An aspartate lies on a strand of the clostridial endoribonuclease YbeY, its charged side chain set among the phenylalanines and methionine that line the site covered by this 63-residue minibinder.

Target sequence: MIEISMETVAPGGLDVEGAIGRAGQFALEQEGQGDAWLSVQVVDDEAIRVLNRDFRALDRPTDVLSFPMEEGAQIAAIPDGFLGDIVISLDKALAQAMEYGHSPVRELSFLTVHGVLHLLGYDHMEPGEAAQMYSRQEEILEKMGVLR

Starting binder: SRLLRIFLKLFLSFIHFFRRRGIPFYLEDDDILFVDPSQVSPRVRRDANIIYRRFREELRRMQ

Here is the predicted structure of the unmutated complex.
């Protein structure tokens, strides 16, 4: 279950909540965690800059942050099923979609899957782990059929 | 305020998690104090305290 809070205004004609909800639930199911739940907050660059500064000591906007409730490989055995929180910058998602030449829906899906894998214990701090995480993200997005 | 809502929601996520897990704690001015800190990983304790402090700061800005 994906609980979504909009803390910024979406462009007309873009179903941000739908894109995030579908991508998040699909990623959970692909990882064998279909009964888990998590929350996503959709914010602007200024808000996520504050979070990035406080939690990463980097005073600049970023695209996604995650706040897991458990660490390491034991996440699959979480008794209450709550994985944690994801925070996504809509500003960054839209800018990155334009820069990469793909739809806002595709970019939102990518960032959501990235956040979910982080909550599930994937890490990208080391090259081998980064390659595994990136490969899994691409595999999930391909299976979703999120194109454009 | 937007920041107040954002920090409040993150704070409530941690608090609800501690309550569901039966992890006893106290809320002081700007600190979450755990009766048994070993029940919570150091990262989760640190993140929860950062969020609580920021929530308190945003609340004080609204007077």
């Amino acid at each position: 279950m994906i609980e979504i809070s909009m803390e910024t205004v979406a462009p007309g004609g873009l179903d941000v909540e739908g894109a995030i909800g579908r991508a998040g639930q699909f990623a959970l199911e692909q990882e064998g965690q279909g009964d888990a739940w998590l929350s996503v907050q959709v914010v602007d660059d200024e808000a996520i800059r504050v979070l990035n500064r406080d939690f990463r000591a980097l005073d600049r906007p970023t695209d996604v942050l995650s706040f897991p409730m458990e660490e390491g490989a034991q996440i699959a055995a979480i008794p209450d099923g709550f994985l944690g929180d994801i925070v996504i910058s809509l500003d960054k998602a839209l800018a990155q979609a334009m820069e990469y030449g793909h739809s806002p829906v595709r970019e939102l899906s990518f960032l959501t899957v990235h956040g979910v894998l982080h909550l599930l214990g994937y890490d990208h701090m080391e090259p081998g782990e980064a390659a595994q995480m990136y490969s899994r993200q691409e595999e999930i997005l391909e299976k979703m059929g999120v194109l454009r | 305020s937007r920041l107040l809502r954002i920090f409040l929601k993150l704070f409530l996520s941690f608090i609800h998690f501690f309550r569901r897990r039966g992890i006893p704690f106290y809320l002081e001015d700007d600190d979450i104090l755990f009766v048994d800190p070993s029940q919570v990983s150091p990262r989760v304790r640190r993140d929860a305290n950062i969020i609580y402090r920021r929530f308190r700061e945003e609340l004080r800005r609204m007077q």

That aspartate is the target's D85. The binder's first helix runs from the target's A47, V50 and L51, past D85, to the loop carrying M69 and E70, while its second helix covers the target's F55. The structures and all effects on binding come from a prediction model, so they are plausible estimates and not measurements. Each round mutates the binder and compares the result with the incumbent, the best design so far.

## Round 1: F17Y and R56M

With F17Y and R56M together, the binder is predicted to bind about as well as before, and neither is kept. In the first helix, Y17 lies against the target's M69 and E70 as F17 does, and its hydroxyl allows a hydrogen bond to E70. Binder position 56, in the second helix, has no lasting target contact as either residue. The new bond brings no evident benefit in this pairing.

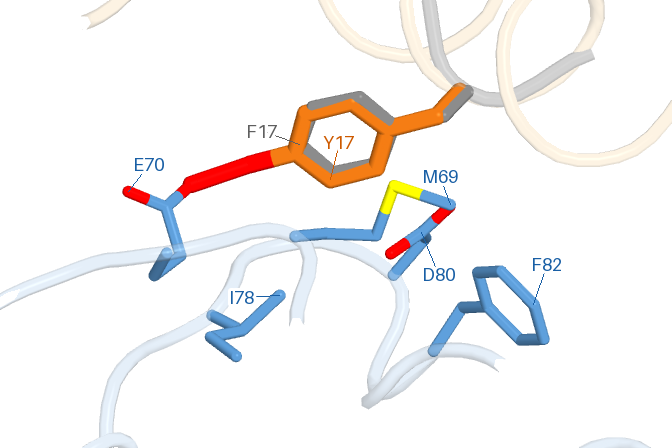
F17Y near the target's M69, E70 and F82, with the old side chain in gray, the new one in orange and target residues in blue. These views use one predicted model apiece and draw its polar contacts as dashes; the discussion ignores those that don't recur across predictions.

## Round 2: S41R

S41R leaves predicted binding essentially unchanged. This binder loop residue only grazes the target's E71 as serine and rests against it as arginine. Despite their opposite charges, no salt bridge appears, and the starting design remains the incumbent.

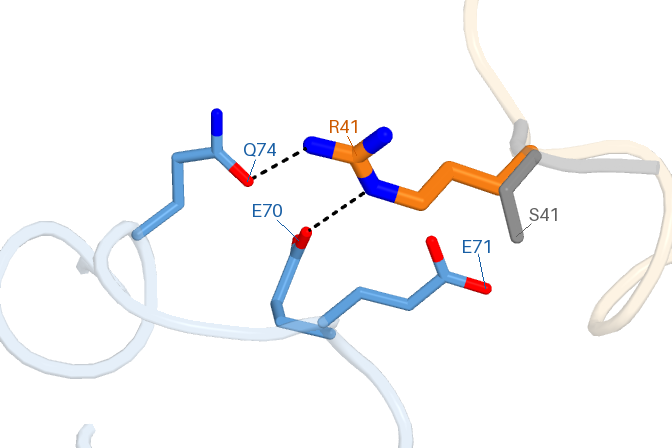
S41R beside the target's E70, E71 and Q74.

## Round 3: S13N

The S13N variant is predicted to bind better and becomes the incumbent. S13, in the first helix, touches the target's F82 and hydrogen-bonds to D85. Asparagine keeps both interactions and also fits snugly against D85, so the longer side chain probably fills the space better while still offering the carboxylate a donor. Elsewhere, the binder's R43 gains a hydrogen bond to the backbone of the target's S66.

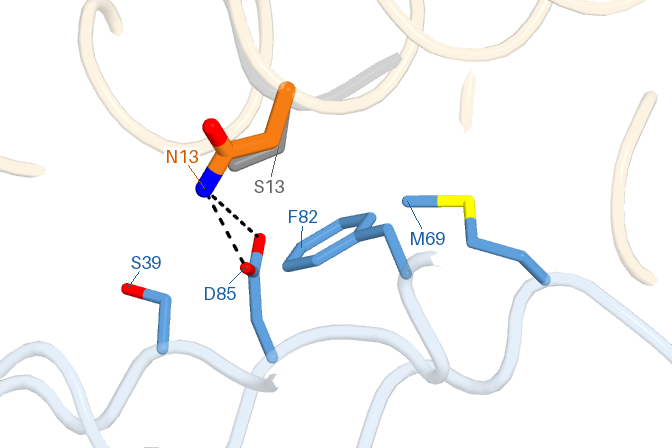
S13N among the target's S39, M69, F82 and D85.

## Round 4: L10V and F14M

Combining L10V and F14M gives a design predicted to bind worse, and both are dropped. In the first helix, L10 reaches the target's F67 and D85, whereas the shorter valine reaches only D85. M14 preserves the contact of F14 with the target's M69, which the binder's F18 now touches too. Losing F67 is a plausible cause, though this round cannot separate the mutations.

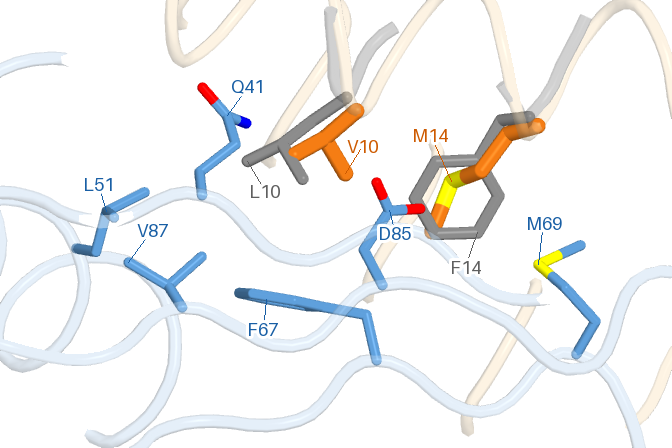
L10V and F14M with the target's L51, F67, M69 and D85.

## Round 5: L10I

L10I alone is also predicted to bind worse, so leucine stays. Isoleucine meets the same target residues, F67 and D85, and the contacts therefore do not explain the decline. Like valine, it branches next to the backbone, which may suit this helix or the available space less well.

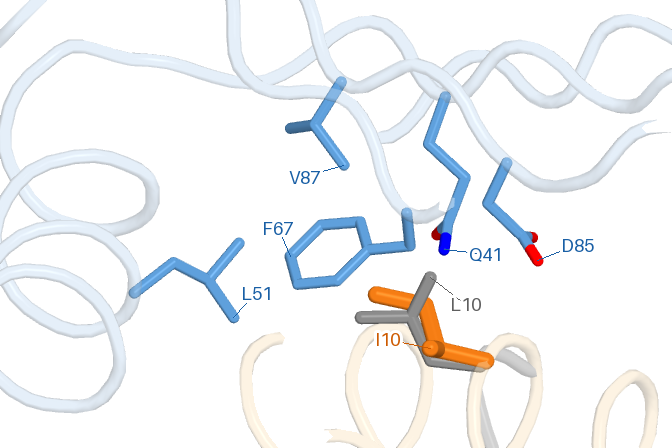
L10I near the target's L51, F67 and D85.

## Round 6: I6Y

After I6Y, the binder is predicted to bind far worse, and the incumbent stands. I6, in the first helix, nestles among the target's E7, Q41 and V43, with a backbone hydrogen bond to Q41. Tyrosine keeps E7 and V43 and reaches A47, but loses Q41 altogether. The ring is probably too bulky to let the helix sit close to the target's strands.

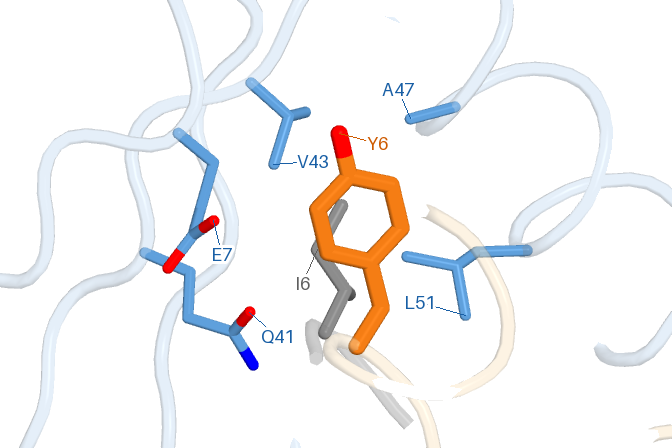
I6Y among the target's E7, Q41, V43 and A47.

## Round 7: F17Y

On its own, F17Y is predicted to bind better, and it joins N13 in the incumbent. Tyrosine retains the target's M69 and E70, hydrogen-bonds to E70 and now also touches F82, while the binder's N13 gains a hydrogen bond to the target's S39. A ring with a polar tip seems suited to this partly greasy, partly acidic patch. The difference from round 1 could reflect the presence of N13, the absence of R56M, or both.

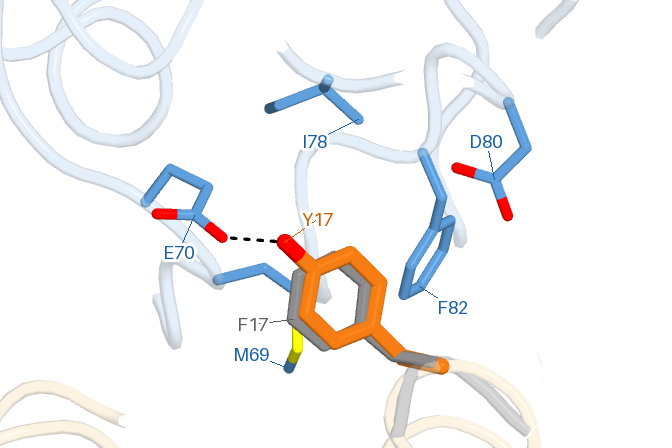
F17Y with the target's M69, E70, I78 and F82.

## Round 8: R5H and L10Y

The pair R5H and L10Y is predicted to bind far worse and is discarded. In the incumbent's first helix, R5 forms a salt bridge with the target's E7, and L10 rests against D85. The variant cannot be placed reliably on the target, so its contacts are unknown. A mostly neutral histidine could forfeit the salt bridge, and tyrosine could crowd the interface, but neither is tested alone.

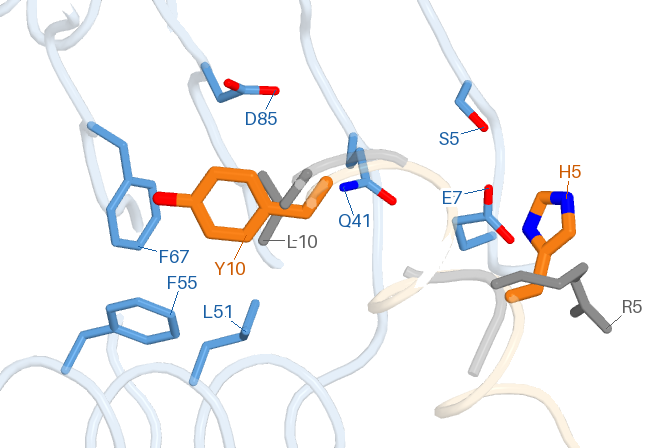
R5H and L10Y near the target's E7, L51, F67 and D85.

## Round 9: D47Y

D47Y yields a binder predicted to bind worse, so aspartate is retained. D47, in the second helix, lies against the target's F55, and tyrosine extends the contact to F67 and P68. Meanwhile the binder's N13 loses its bond to the target's S39, and Y17 trades F82 for I78. The larger ring may gain local contact by unsettling the first helix.

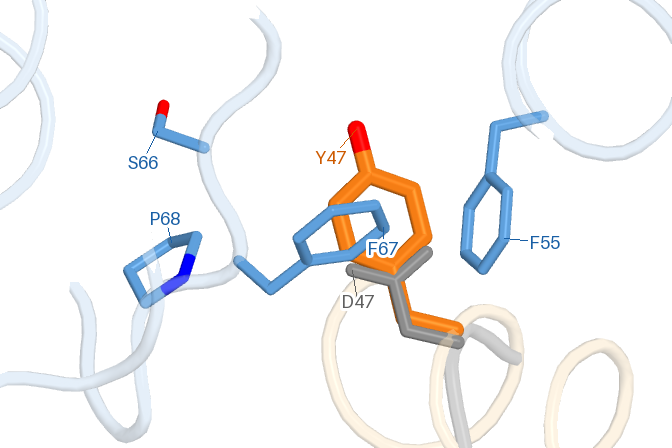
D47Y beside the target's F55, F67 and P68.

## Round 10: R54D

Reversing a charge with R54D makes no clear difference to predicted binding, and it is not adopted. The binder's R54, in the second helix, forms a salt bridge with the target's D54 but sits near the positive R53. Aspartate escapes R53, only to lie against the target's equally negative D54. Each residue thus faces a like charge, which may explain the tie. The binder's N13 also loses the target's S39, and Y17 loses F82, without evident cost.

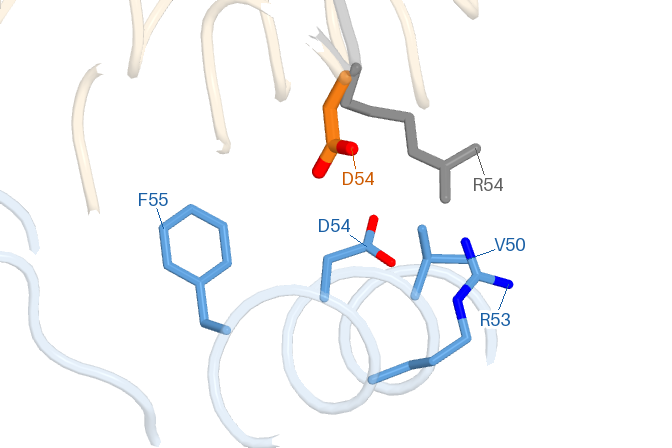
R54D opposite the target's R53, D54 and F55.

## Round 11: D47L

With D47L, the design is predicted to bind worse, and the incumbent is unchanged. Leucine touches the target's F55 just as aspartate does, while the binder's N13 again loses its bond to S39. Since both leucine and tyrosine fare worse, the negative charge may matter, perhaps by offsetting the binder's R43 one turn away. The direct contacts do not settle this.

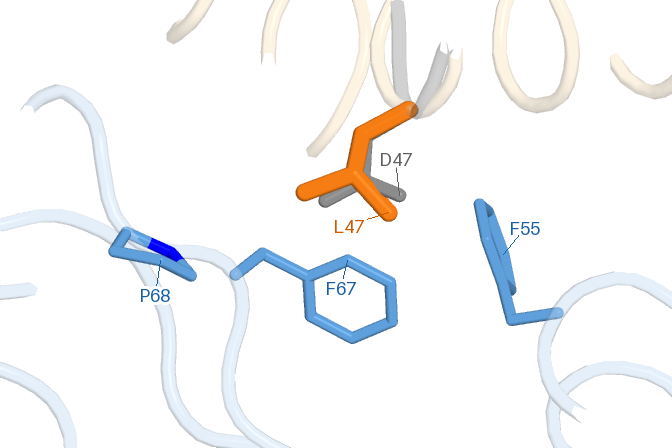
D47L near the target's F55, F67 and P68.

## Round 12: N13V

N13V is predicted to bind far worse, and asparagine stays. Valine still touches the target's F82 but cannot supply the hydrogen bonds to S39 and D85. Farther along the helix, I6 loses its backbone bond to the target's Q41, and K9 its salt bridge with E3. Together with the serine result, this suggests that position 13 needs a polar partner for D85, and that it helps hold the helix in place.

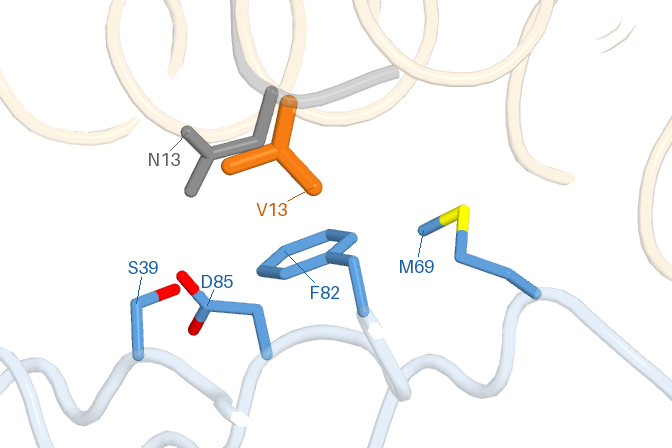
N13V among the target's S39, M69, F82 and D85.

## Round 13: L3N

The binder carrying L3N is predicted to bind worse and is set aside. Near the start of the first helix, L3 covers the target's A47 and V50, whereas asparagine only brushes A47. A polar amide is probably a poor match for this small hydrophobic patch. The binder's N13 and Y17 also lose the target's S39 and F82, respectively.

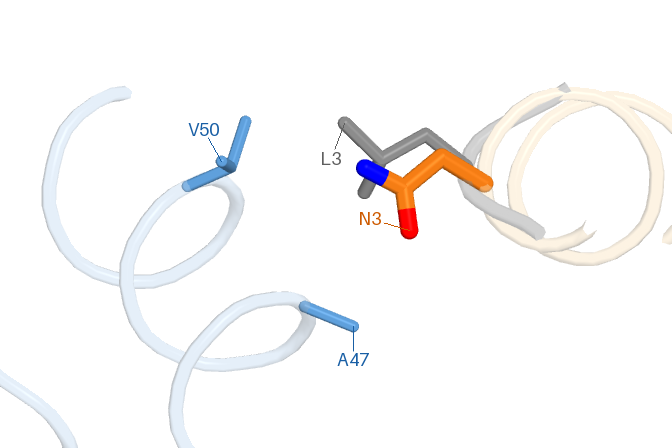
L3N beside the target's A47 and V50.

## Round 14: K9R

K9R keeps the positive charge, yet is predicted to bind worse and is not carried forward. K9, in the first helix, touches the target's Q41 and forms a salt bridge with E3. Arginine keeps Q41 but leaves E3 to lie against S5 and hydrogen-bond to it, and the binder's N13 loses its bond to S39. In this design, the exchange appears unfavorable.

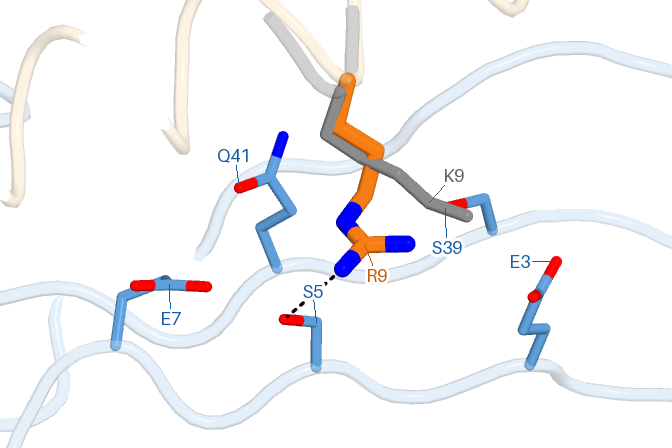
K9R with the target's E3, S5, S39 and Q41.

## Round 15: F7L and L10A

Together, F7L and L10A are predicted to bind far worse, and neither survives. In the incumbent, F7 covers the target's V50 and L51, and L10 meets D85. The model finds no dependable arrangement for the variant complex. Shrinking side chains on successive turns of the first helix probably removes too much hydrophobic surface, though their separate shares are unknown.

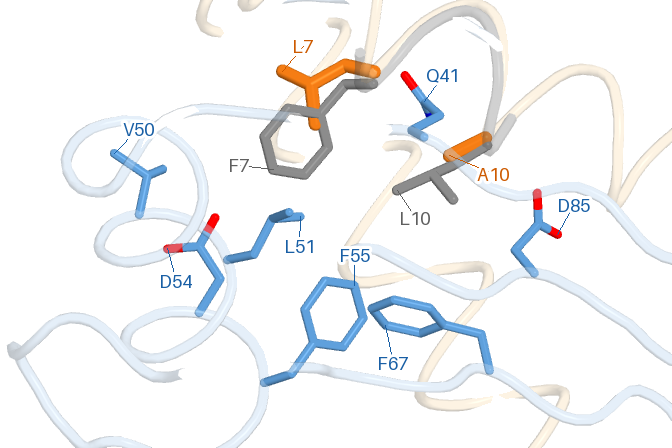
F7L and L10A, with the variant laid onto the earlier design's pose, near the target's V50, L51, F67 and D85.

## Round 16: F14M and M62A

F14M with M62A is predicted to bind better, and both enter the incumbent. F14 touches the target's F67 and M69, and methionine keeps only M69. Position 62, at the end of the second helix, makes no persistent target contact before or after. The binder's I6 gains the target's L51 and R5 draws closer to E7, while R20 loses its salt bridge with D80.

A flexible methionine may let the helix settle differently, but the contacts give no clear explanation and neither mutation can claim the credit. The result does point toward L10V as the liability in round 4, albeit in a different background.

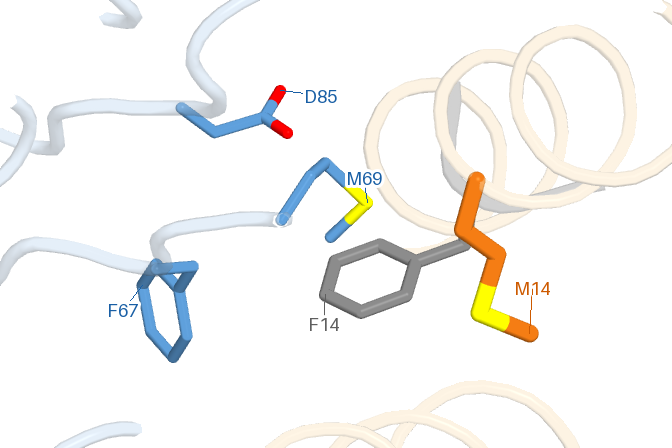
F14M beside the target's F67, M69 and D85.

## Round 17: K9R

In the updated incumbent, K9R is predicted to bind about equally well, so lysine remains. Arginine again keeps the target's Q41 and exchanges the E3 salt bridge for a hydrogen bond to S5. This time the binder's N13 keeps its bond to S39. The cost of the exchange seems to depend on the surrounding design, and arginine offers no gain in either setting.

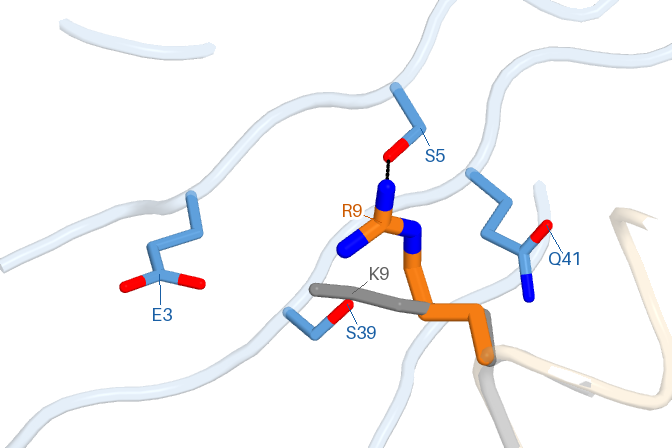
K9R near the target's E3, S5, S39 and Q41.

## What the target favors

The best design is the one from round 16. It carries S13N, F14M, F17Y and M62A and is predicted to bind far better than the start, with a confidently modelled interface.

Final binder: SRLLRIFLKLFLNMIHYFRRRGIPFYLEDDDILFVDPSQVSPRVRRDANIIYRRFREELRRAQ

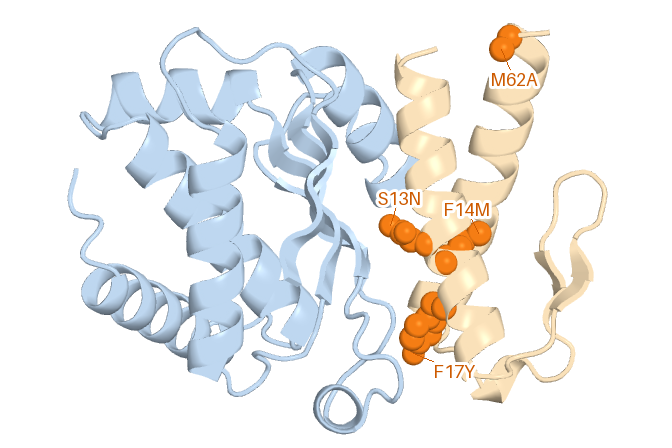
The final complex, with the target in pale blue, the binder in pale orange and the side chains that differ from the start as orange spheres.

The predictions favor a first helix with closely fitted hydrophobic side chains: L3 over the target's A47 and V50, I6 by Q41 and V43, F7 over V50, L51 and F55, and L10 beside D85. Farther along, they favor a hydrogen-bonding residue at 13, best served among those tried by asparagine reaching the target's D85 and S39. Tyrosine at 17 suits M69, E70 and F82, and methionine at 14 is at least compatible with M69.

The binder's R2, R5, K9 and R21 pair with the target's D44, E7, E3 and E70, though only K9 is tested alone. In the second helix, D47, I50 and I51 cover the target's F55, with aspartate preferred at 47 over both leucine and tyrosine. Binder positions 41 and 54 tolerate the changes tried.

The predictions argue against a polar residue at binder position 3, a bulky ring at 6, replacing L10 even with isoleucine, shrinking 7 and 10 together, and leaving the target's D85 without a hydrogen-bonding partner at 13.